The target is a tetratricopeptide repeat protein from Streptococcus, possibly one domain of it; such repeats are pairs of packed helices that often serve as docking surfaces for other proteins.

Target sequence: MSSRFKAHYAAYIEEDYEKAITEIDRVISINPTIQYTRFVKFDISEKFGDIKNMKSIIQFFEESELRSKYHNNYIYMKSLLIKREDSVKEAKKYFKNNIKNYTEQAKERFINRLEK

The site has three parts. At one end, F5, H8, Y9, Y12 and I13 form a greasy, aromatic patch on a helix. In the middle, F39, F42, Y76 and M77 line a second greasy area, with the acid D43 close by. At the far end, R109, R113 and K116 supply positive charge. Every structure and ranking described here is a model's prediction, and none has been tested at the bench.

The binder is a 75-residue minibinder.

Starting design: NASKAFKKGLKKLTVEASKKSSEDQKWFLNFLKAMLKSVSNPEEKKYLKKFIEFFKRFIFGGGFDDDFDDDDDDD

Predicted starting complex, target first:
Amino acid sequence: MSSRFKAHYAAYIEEDYEKAITEIDRVISINPTIQYTRFVKFDISEKFGDIKNMKSIIQFFEESELRSKYHNNYIYMKSLLIKREDSVKEAKKYFKNNIKNYTEQAKERFINRLEK
Amino acid sequence: NASKAFKKGLKKLTVEASKKSSEDQKWFLNFLKAMLKSVSNPEEKKYLKKFIEFFKRFIFGGGFDDDFDDDDDDD
């Protein structure tokens, strides 16, 4: 079983946050330049309401050129944080005002995800 | 709770699917969704819903992939 499979399985099937985070952190430490694994960690952290981890991952991108390179992923992560700290309405407003180069269909798909 | 045989069989099929191409993985996801319509046992249905969410997150990268659909009928 791949390490990413193990992390997702622990999070969504076993519903074991600590196990899922331990596994994804191990994967990040092995390959720290593969940003997809940080997006997986954010997704898991958001599922379990770990605002501290959500903020830490957002800050990692904020402090480097990675913010520009992964602009849309950054905007979506911030939108999910705003949803939890403010409201869905404010999250949708922030997302719409800051997202770039998405079709109207893609924007609507992400907006629907925020409303969940 | 769903039976041990149901859970084990589903995990085994999904592990095998995880080794397939992206196209085959998307087909398997649609197969799981179709299976959900035919399962009548409430506990098996609940477990299968959880498994569909798991597999969507695994193959699409969760909410960060443009192709990730978030089915409103999961409730």
């Amino acid at each position: 079983m791949s390490s990413r499979f193990k992390a997702h399985y622990a999070a969504y099937i076993e519903e074991d946050y600590e196990k899922a985070i331990t596994e994804i952190d191990r994967v990040i430490s092995i390959n720290p330049t593969i940003q997809y694994t940080r997006f997986v960690k954010f997704d898991i952290s958001e599922k379990f309401g770990d605002i501290k981890n959500m903020k830490s991952i957002i800050q990692f991108f904020e402090e480097s050129e990675l913010r520009s390179k992964y602009h849309n992923n950054y905007i979506y992560m911030k939108s999910l944080l705003i949803k939890r700290e403010d409201s869905v309405k404010e999250a949708k407003k922030y997302f719409k005002n800051n997202i770039k180069n998405y079709t109207e269909q893609a924007k609507e798909r992400f907006i629907n995800r925020l409303e969940k | 709770n769903a039976s041990k045989a149901f859970k084990k069989g589903l995990k085994k099929l999904t592990v095998e699917a995880s080794k397939k191409s992206s196209e085959d993985q998307k087909w398997f996801l649609n197969f799981l969704k179709a299976m959900l319509k035919s399962v009548s046992n409430p506990e098996e249905k609940k477990y299968l819903k959880k498994f569909i969410e798991f597999f969507k997150r695994f193959i699409f990268g969760g909410g960060f992939d443009d192709d990730f659909d978030d089915d409103d009928d999961d409730d």

Its helix 3 does most of the work. F54 covers the whole first patch, F58 sits against the target's R4, F5 and H8, and R57 forms a salt bridge with the target's D43. Helix 1 adds K11, T14, V15 and S18 around Y9 and F5. In the tail, F64 fills the second greasy area and a run of aspartates approaches the basic end.

The first candidate carries E53->F, on helix 3. It is about as good a predicted binder as the starting design, which remains the current lead. E53 packs on the target's Y12, and F53 does the same. The binder's Y47 loses I13 and its D70 loses K116, so the new ring probably brings too little to tip the balance.

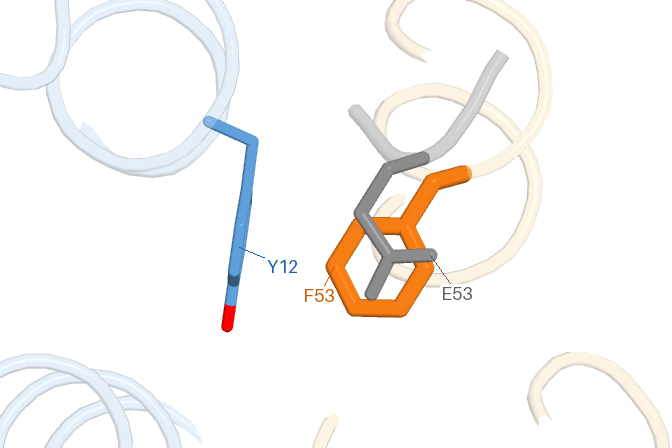
Binder mutation E53->F beside the target's Y12, with the old side chain gray, the new one orange and the target's residues blue. The close-ups each come from a single predicted structure, whose polar contacts are dashed; some don't hold up in repeat predictions, and the text doesn't count them.

Next come G61->W at the end of helix 3, with F64->L and F68->D in the tail. Together they make a poorer predicted binder. W61 gains F39, F42, D43, Y76 and M77 on the target, but L64 keeps only N73 of F64's old partners and D68 holds nothing steadily. The pose also shifts, so no single mutation can be blamed.

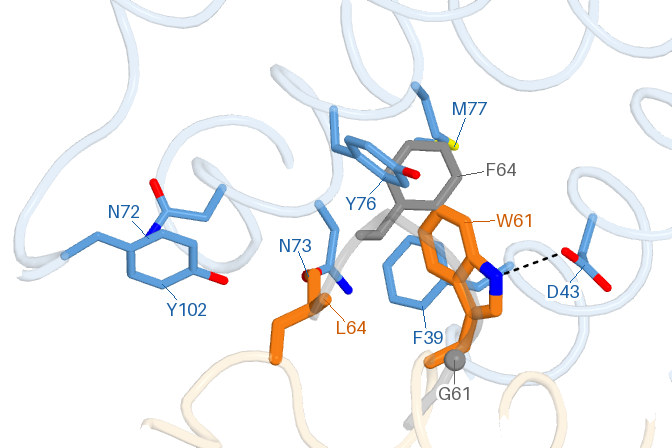
Binder mutations G61->W and F64->L near the target's F39, D43, N72, N73, Y76, M77 and Y102, with the old binder laid onto the new pose.

F64->Y, a single mutation in the tail, also gives a poorer predicted binder. F64 packs on the target's F39, F42, N73, Y76 and M77, whereas Y64 keeps no steady contact. The added hydroxyl is probably unwelcome among so many greasy neighbors.

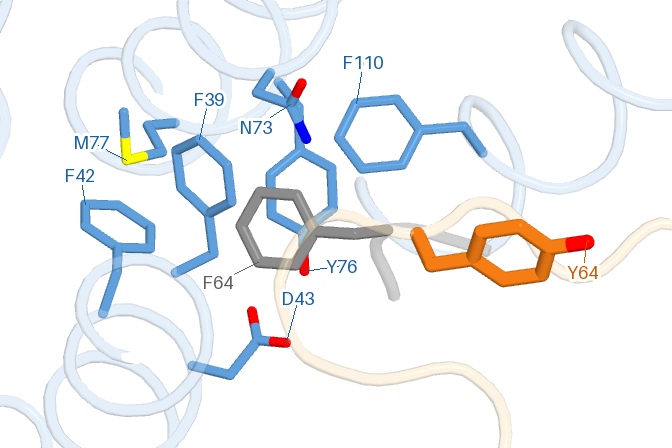
Binder mutation F64->Y near the target's F39, F42, D43, N73, Y76, M77 and F110.

The following candidate combines T14->W on helix 1, F58->Q on helix 3 and F68->W in the tail, and is a far poorer predicted binder. W14 still packs on the target's F5. Q58 gains a hydrogen bond to H8 but no longer packs on R4, while K11, V15 and S18 all lose their contacts. The bulk of W14 may be pushing helix 1 away, though the three mutations cannot be separated.

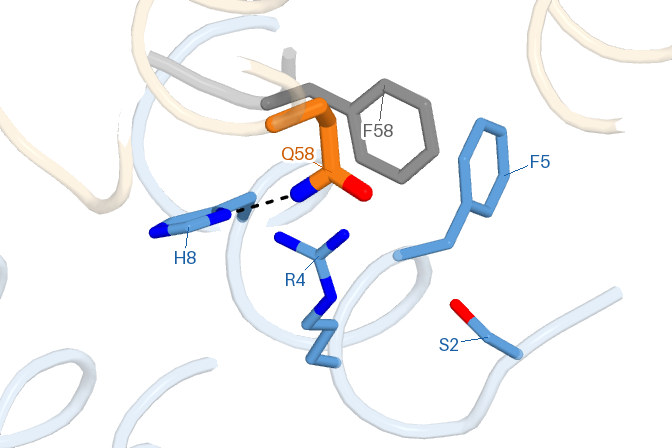
Binder mutation F58->Q near the target's S2, R4, F5 and H8.

E53->R, F54->R and D66->E come as another trio, and this candidate too is a far poorer predicted binder. The model no longer settles on a trustworthy arrangement, so there are no new contacts to read. F54 had packed on F5, H8, Y9, Y12 and I13, and a charged arginine probably suits that greasy patch badly.

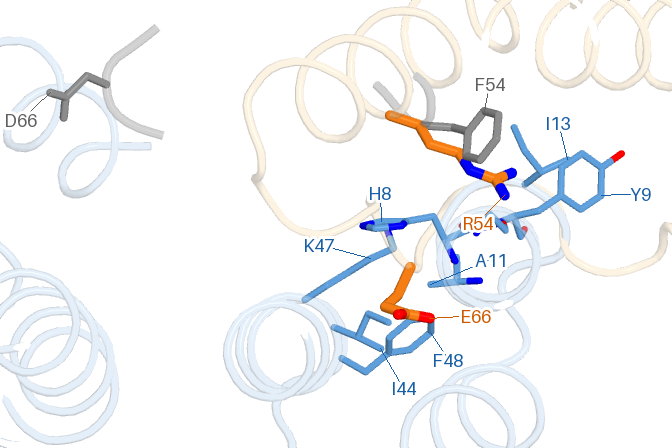
Binder mutations F54->R and D66->E, laid onto the earlier design's pose, near the target's F5, H8, Y9, A11, I13, I44, K47 and F48.

K11->A and V15->E on helix 1 are then joined by G63->E in the tail. The result is a poorer predicted binder. A11 scarcely reaches the target's Y9, which the longer lysine had covered. E15 packs on M1 and F5, and E63 swaps a backbone hydrogen bond to R113 for packing on Y36. The lost reach at position 11 may contribute, but the share of each mutation is unknown.

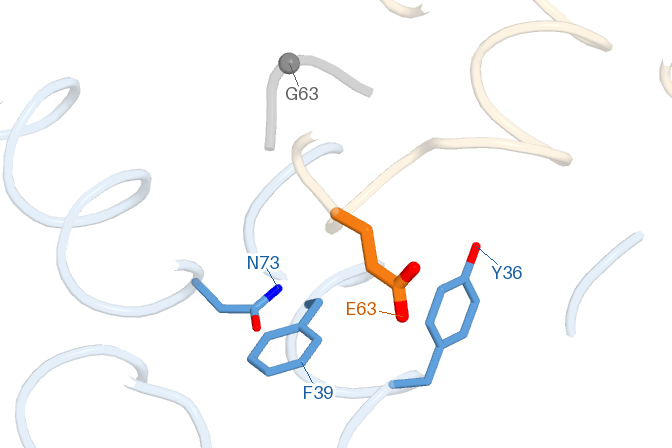
Binder mutation G63->E near the target's Y36, F39 and N73, with the old binder laid onto the new pose.

R57->I changes one helix 3 residue, and the candidate is a poorer predicted binder. I57 still packs on the target's Y12, but the salt bridge to D43 and the backbone hydrogen bond to H8 are gone. An uncharged side chain cannot pair with D43, which likely accounts for some of the loss.

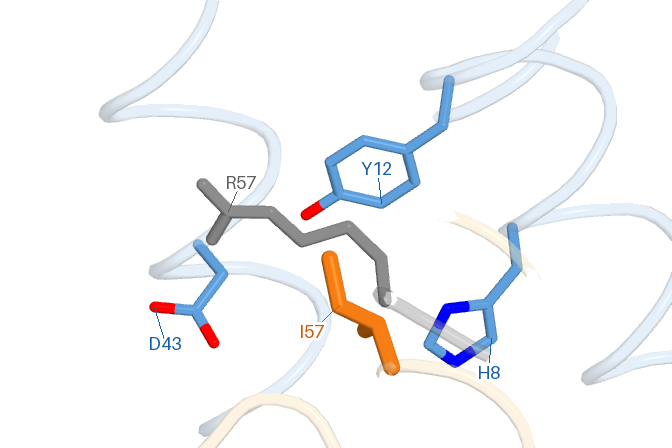
Binder mutation R57->I near the target's H8, Y12 and D43.

Y47->F and F51->L, both on helix 3, are tried with F68->A in the tail, giving another poorer predicted binder. F47 hardly meets the target's I13, L51 keeps I13 but loses Y9, and A68 makes no steady contact. Leucine has no ring to set against Y9, a plausible part of the cost in this mixed candidate.

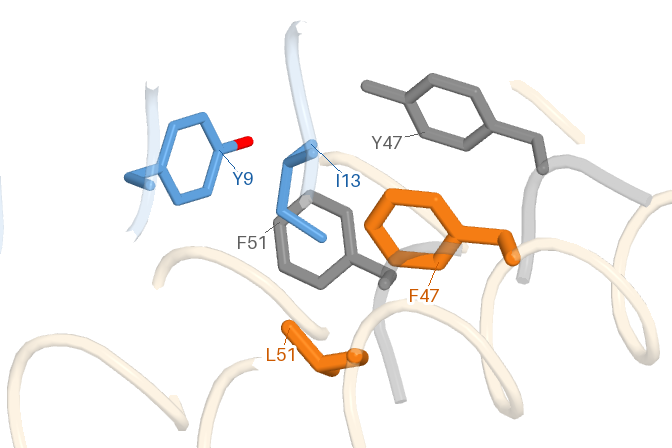
Binder mutations Y47->F and F51->L near the target's Y9 and I13.

With F58->N on helix 3, the candidate is a poorer predicted binder. N58 gains a hydrogen bond to the target's H8 and still packs on F5, but it gives up R4 altogether. A small polar side chain probably cannot replace the greasy surface of phenylalanine here.

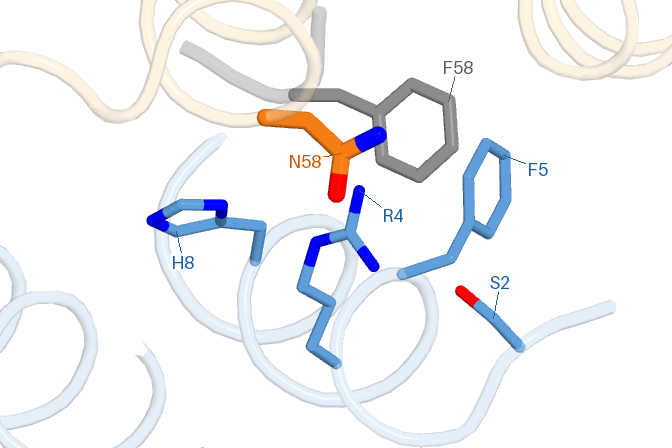
Binder mutation F58->N near the target's S2, R4, F5 and H8.

F54->E returns to the residue facing the first patch, and this candidate is a far poorer predicted binder. Once again no reliable pose emerges. Here the mutation stands alone, so the inference is firmer: a charge is poorly tolerated against F5, Y9, Y12 and I13.

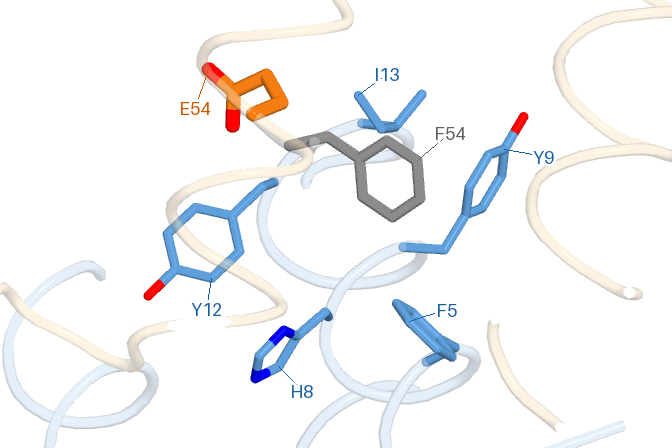
Binder mutation F54->E near the target's F5, H8, Y9, Y12 and I13.

F54->M places a different greasy side chain at the same position. The candidate is a better predicted binder and becomes the current lead. M54 touches the same five target residues as F54 did. Nearby, E53 gains a salt bridge with the target's K47, while K50 loses I13. These mixed changes do not clearly explain the gain.

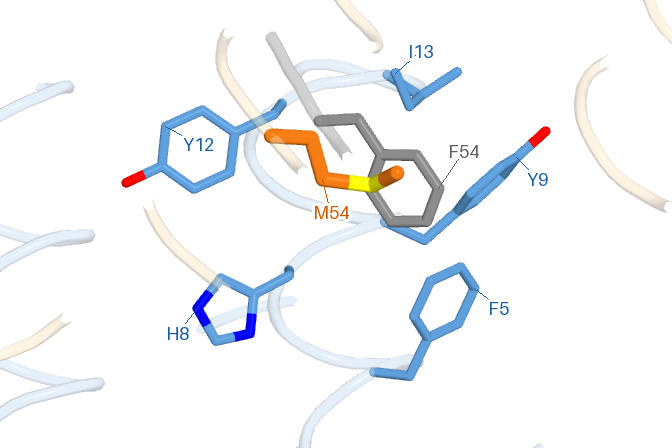
Binder mutation F54->M near the target's F5, H8, Y9, Y12 and I13.

On this lead, E53->Q, M54->I and F58->Y are combined along helix 3. The candidate is a far poorer predicted binder, with no dependable pose. Q53 has no charge to pair with K47, which may matter, but the contacts cannot show which mutation does the harm.

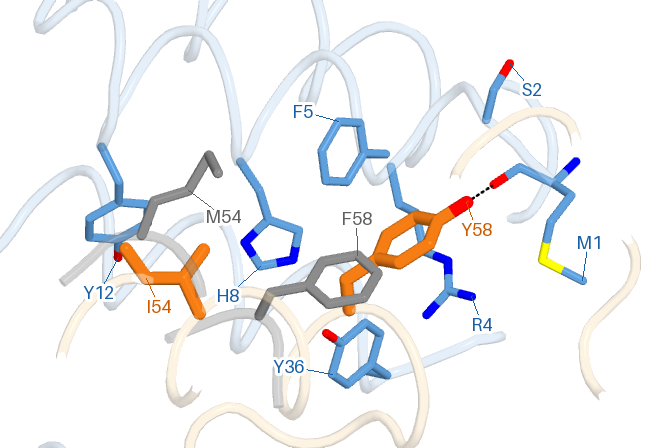
Binder mutations M54->I and F58->Y near the target's M1, S2, R4, F5, H8, Y12 and Y36.

S18->D, on helix 1, gives a poorer predicted binder. D18 gains hydrogen bonds to the target's S2 and still packs on F5. Meanwhile V15 loses F5, and E53 loses its salt bridge with K47. The new polar contacts seemingly do not repay those losses.

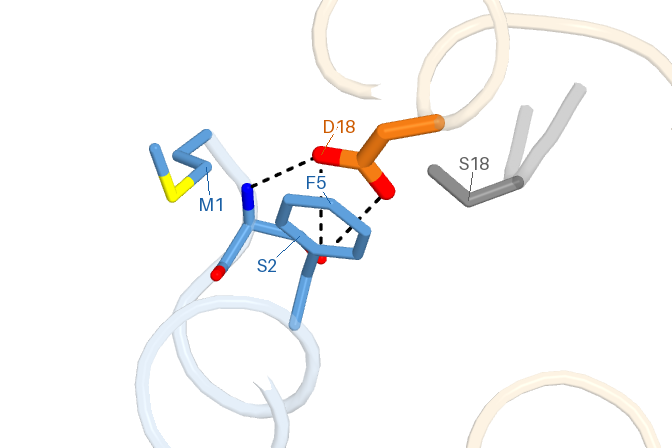
Binder mutation S18->D near the target's M1, S2 and F5.

R57->A removes the arginine from helix 3, and the candidate is about as good a predicted binder as the current lead, which stays. In this lead R57 packs on the target's Y12 but lies near the like-charged R113, with no salt bridge to D43. A57 keeps Y12, so little may be lost, perhaps because arginine's charge was earning little in this pose.

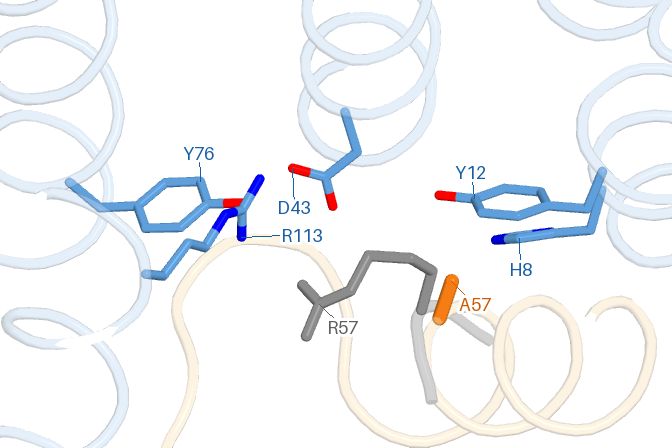
Binder mutation R57->A near the target's H8, Y12, D43, Y76 and R113.

V15->H on helix 1, E53->A on helix 3 and F68->K in the tail make a poorer predicted binder. H15 still packs on the target's F5, and K68 lies as loosely by R109 as F68 did. A53, however, loses both Y12 and the salt bridge with K47. That short, uncharged side chain is a likely contributor, though not an isolated one.

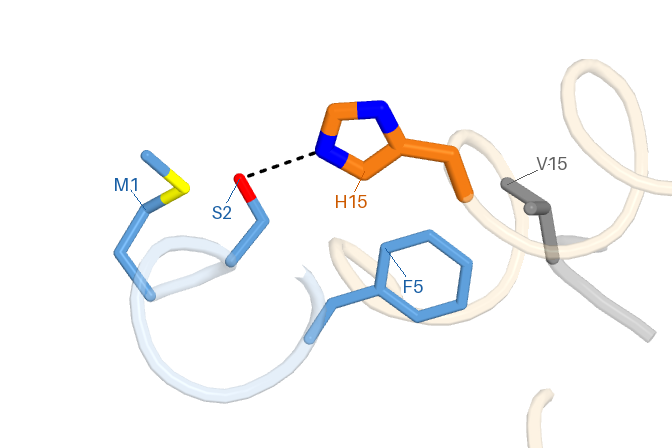
Binder mutation V15->H near the target's M1, S2 and F5.

G61->L, at the end of helix 3, is a poorer predicted binder. L61 packs on the target's F39, V40 and D43, where G61 made only slight contact. Yet the pose shifts, and backbone hydrogen bonds from F58 and G62 disappear. The extra greasy contact probably does not cover that cost.

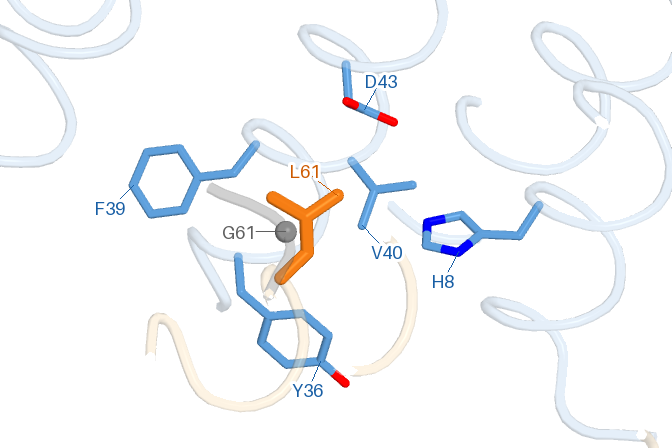
Binder mutation G61->L near the target's H8, Y36, F39, V40 and D43.

F51->Y, F58->I and G61->W are made together on helix 3. This candidate is a better predicted binder and becomes the current lead. Y51 keeps the target's Y9 and I13. I58 gives up R4 and F5 but holds H8. W61 packs on Y36, F39, F42, D43, Y76 and M77, and hydrogen-bonds to D43. That broad aromatic contact is the likeliest source of the gain, although the three mutations are not tested apart.

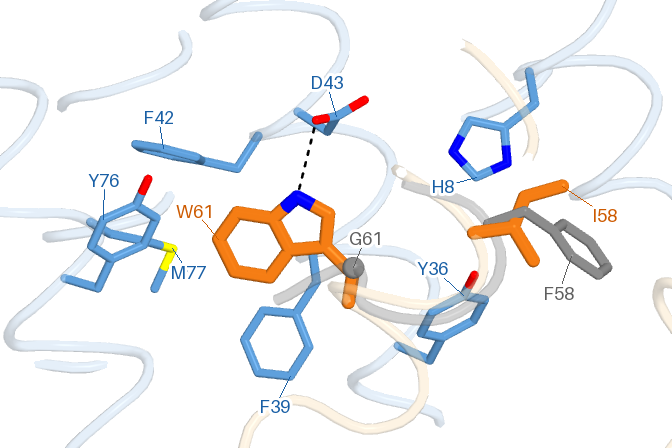
Binder mutations F58->I and G61->W near the target's H8, Y36, F39, F42, D43, Y76 and M77.

R57->V on helix 3 joins F64->I and D70->E in the tail, and the candidate is a poorer predicted binder. In this lead R57 again pairs with the target's D43, and V57 cannot. I64 loses N72 and Y76, and E70 loses D70's salt bridge with R113. Lost charge pairing is a reasonable suspect, shared among three mutations.

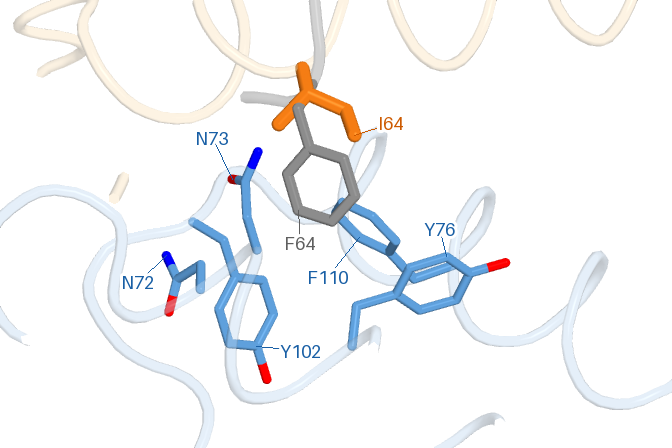
Binder mutation F64->I near the target's N72, N73, Y76, Y102 and F110.

The best design is therefore the one carrying F51->Y, F54->M, F58->I and G61->W, and it is a far better predicted binder than the starting design.

Final design: NASKAFKKGLKKLTVEASKKSSEDQKWFLNFLKAMLKSVSNPEEKKYLKKYIEMFKRIIFWGGFDDDFDDDDDDD

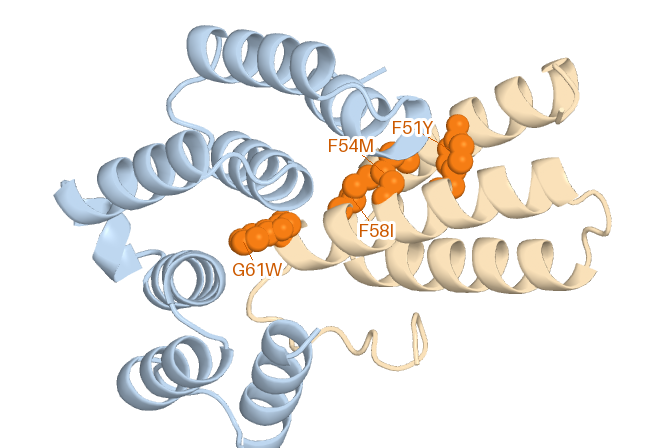
The whole final complex, with the target pale blue, the binder pale orange, and the side chains that differ from the start shown as orange spheres.

For this target, the predictions favor a binder whose helix 3 matches the site's changing character. Position 54 needs an uncharged, greasy side chain against F5, H8, Y12 and I13: methionine ranks above phenylalanine, glutamate fails alone, and arginine and isoleucine fail only in combinations. Position 51 seems to suit an aromatic ring facing Y9 and I13. At 58, asparagine is worse than phenylalanine, while isoleucine appears in the best design, untested by itself.

Position 61 can hold a tryptophan over the second greasy area, but its neighbors matter, since the same residue also appears in a losing combination and leucine alone does worse. Position 64 favors phenylalanine over tyrosine. Arginine at 57 looks useful when it pairs with D43 and dispensable when it does not. Glutamate at 53 can pair with K47, though phenylalanine did equally well in the starting design.

On helix 1, S18 is better left small and uncharged than made aspartate. In the tail, aspartates at 67, 69, 70 and 73 pair with R109, R113 and K116 in the final model, so acidic residues fit there, though their individual worth is largely untested. Above all, the predictions advise against putting charge into the first greasy patch, or counting a new contact as a gain without checking what its neighbors lose.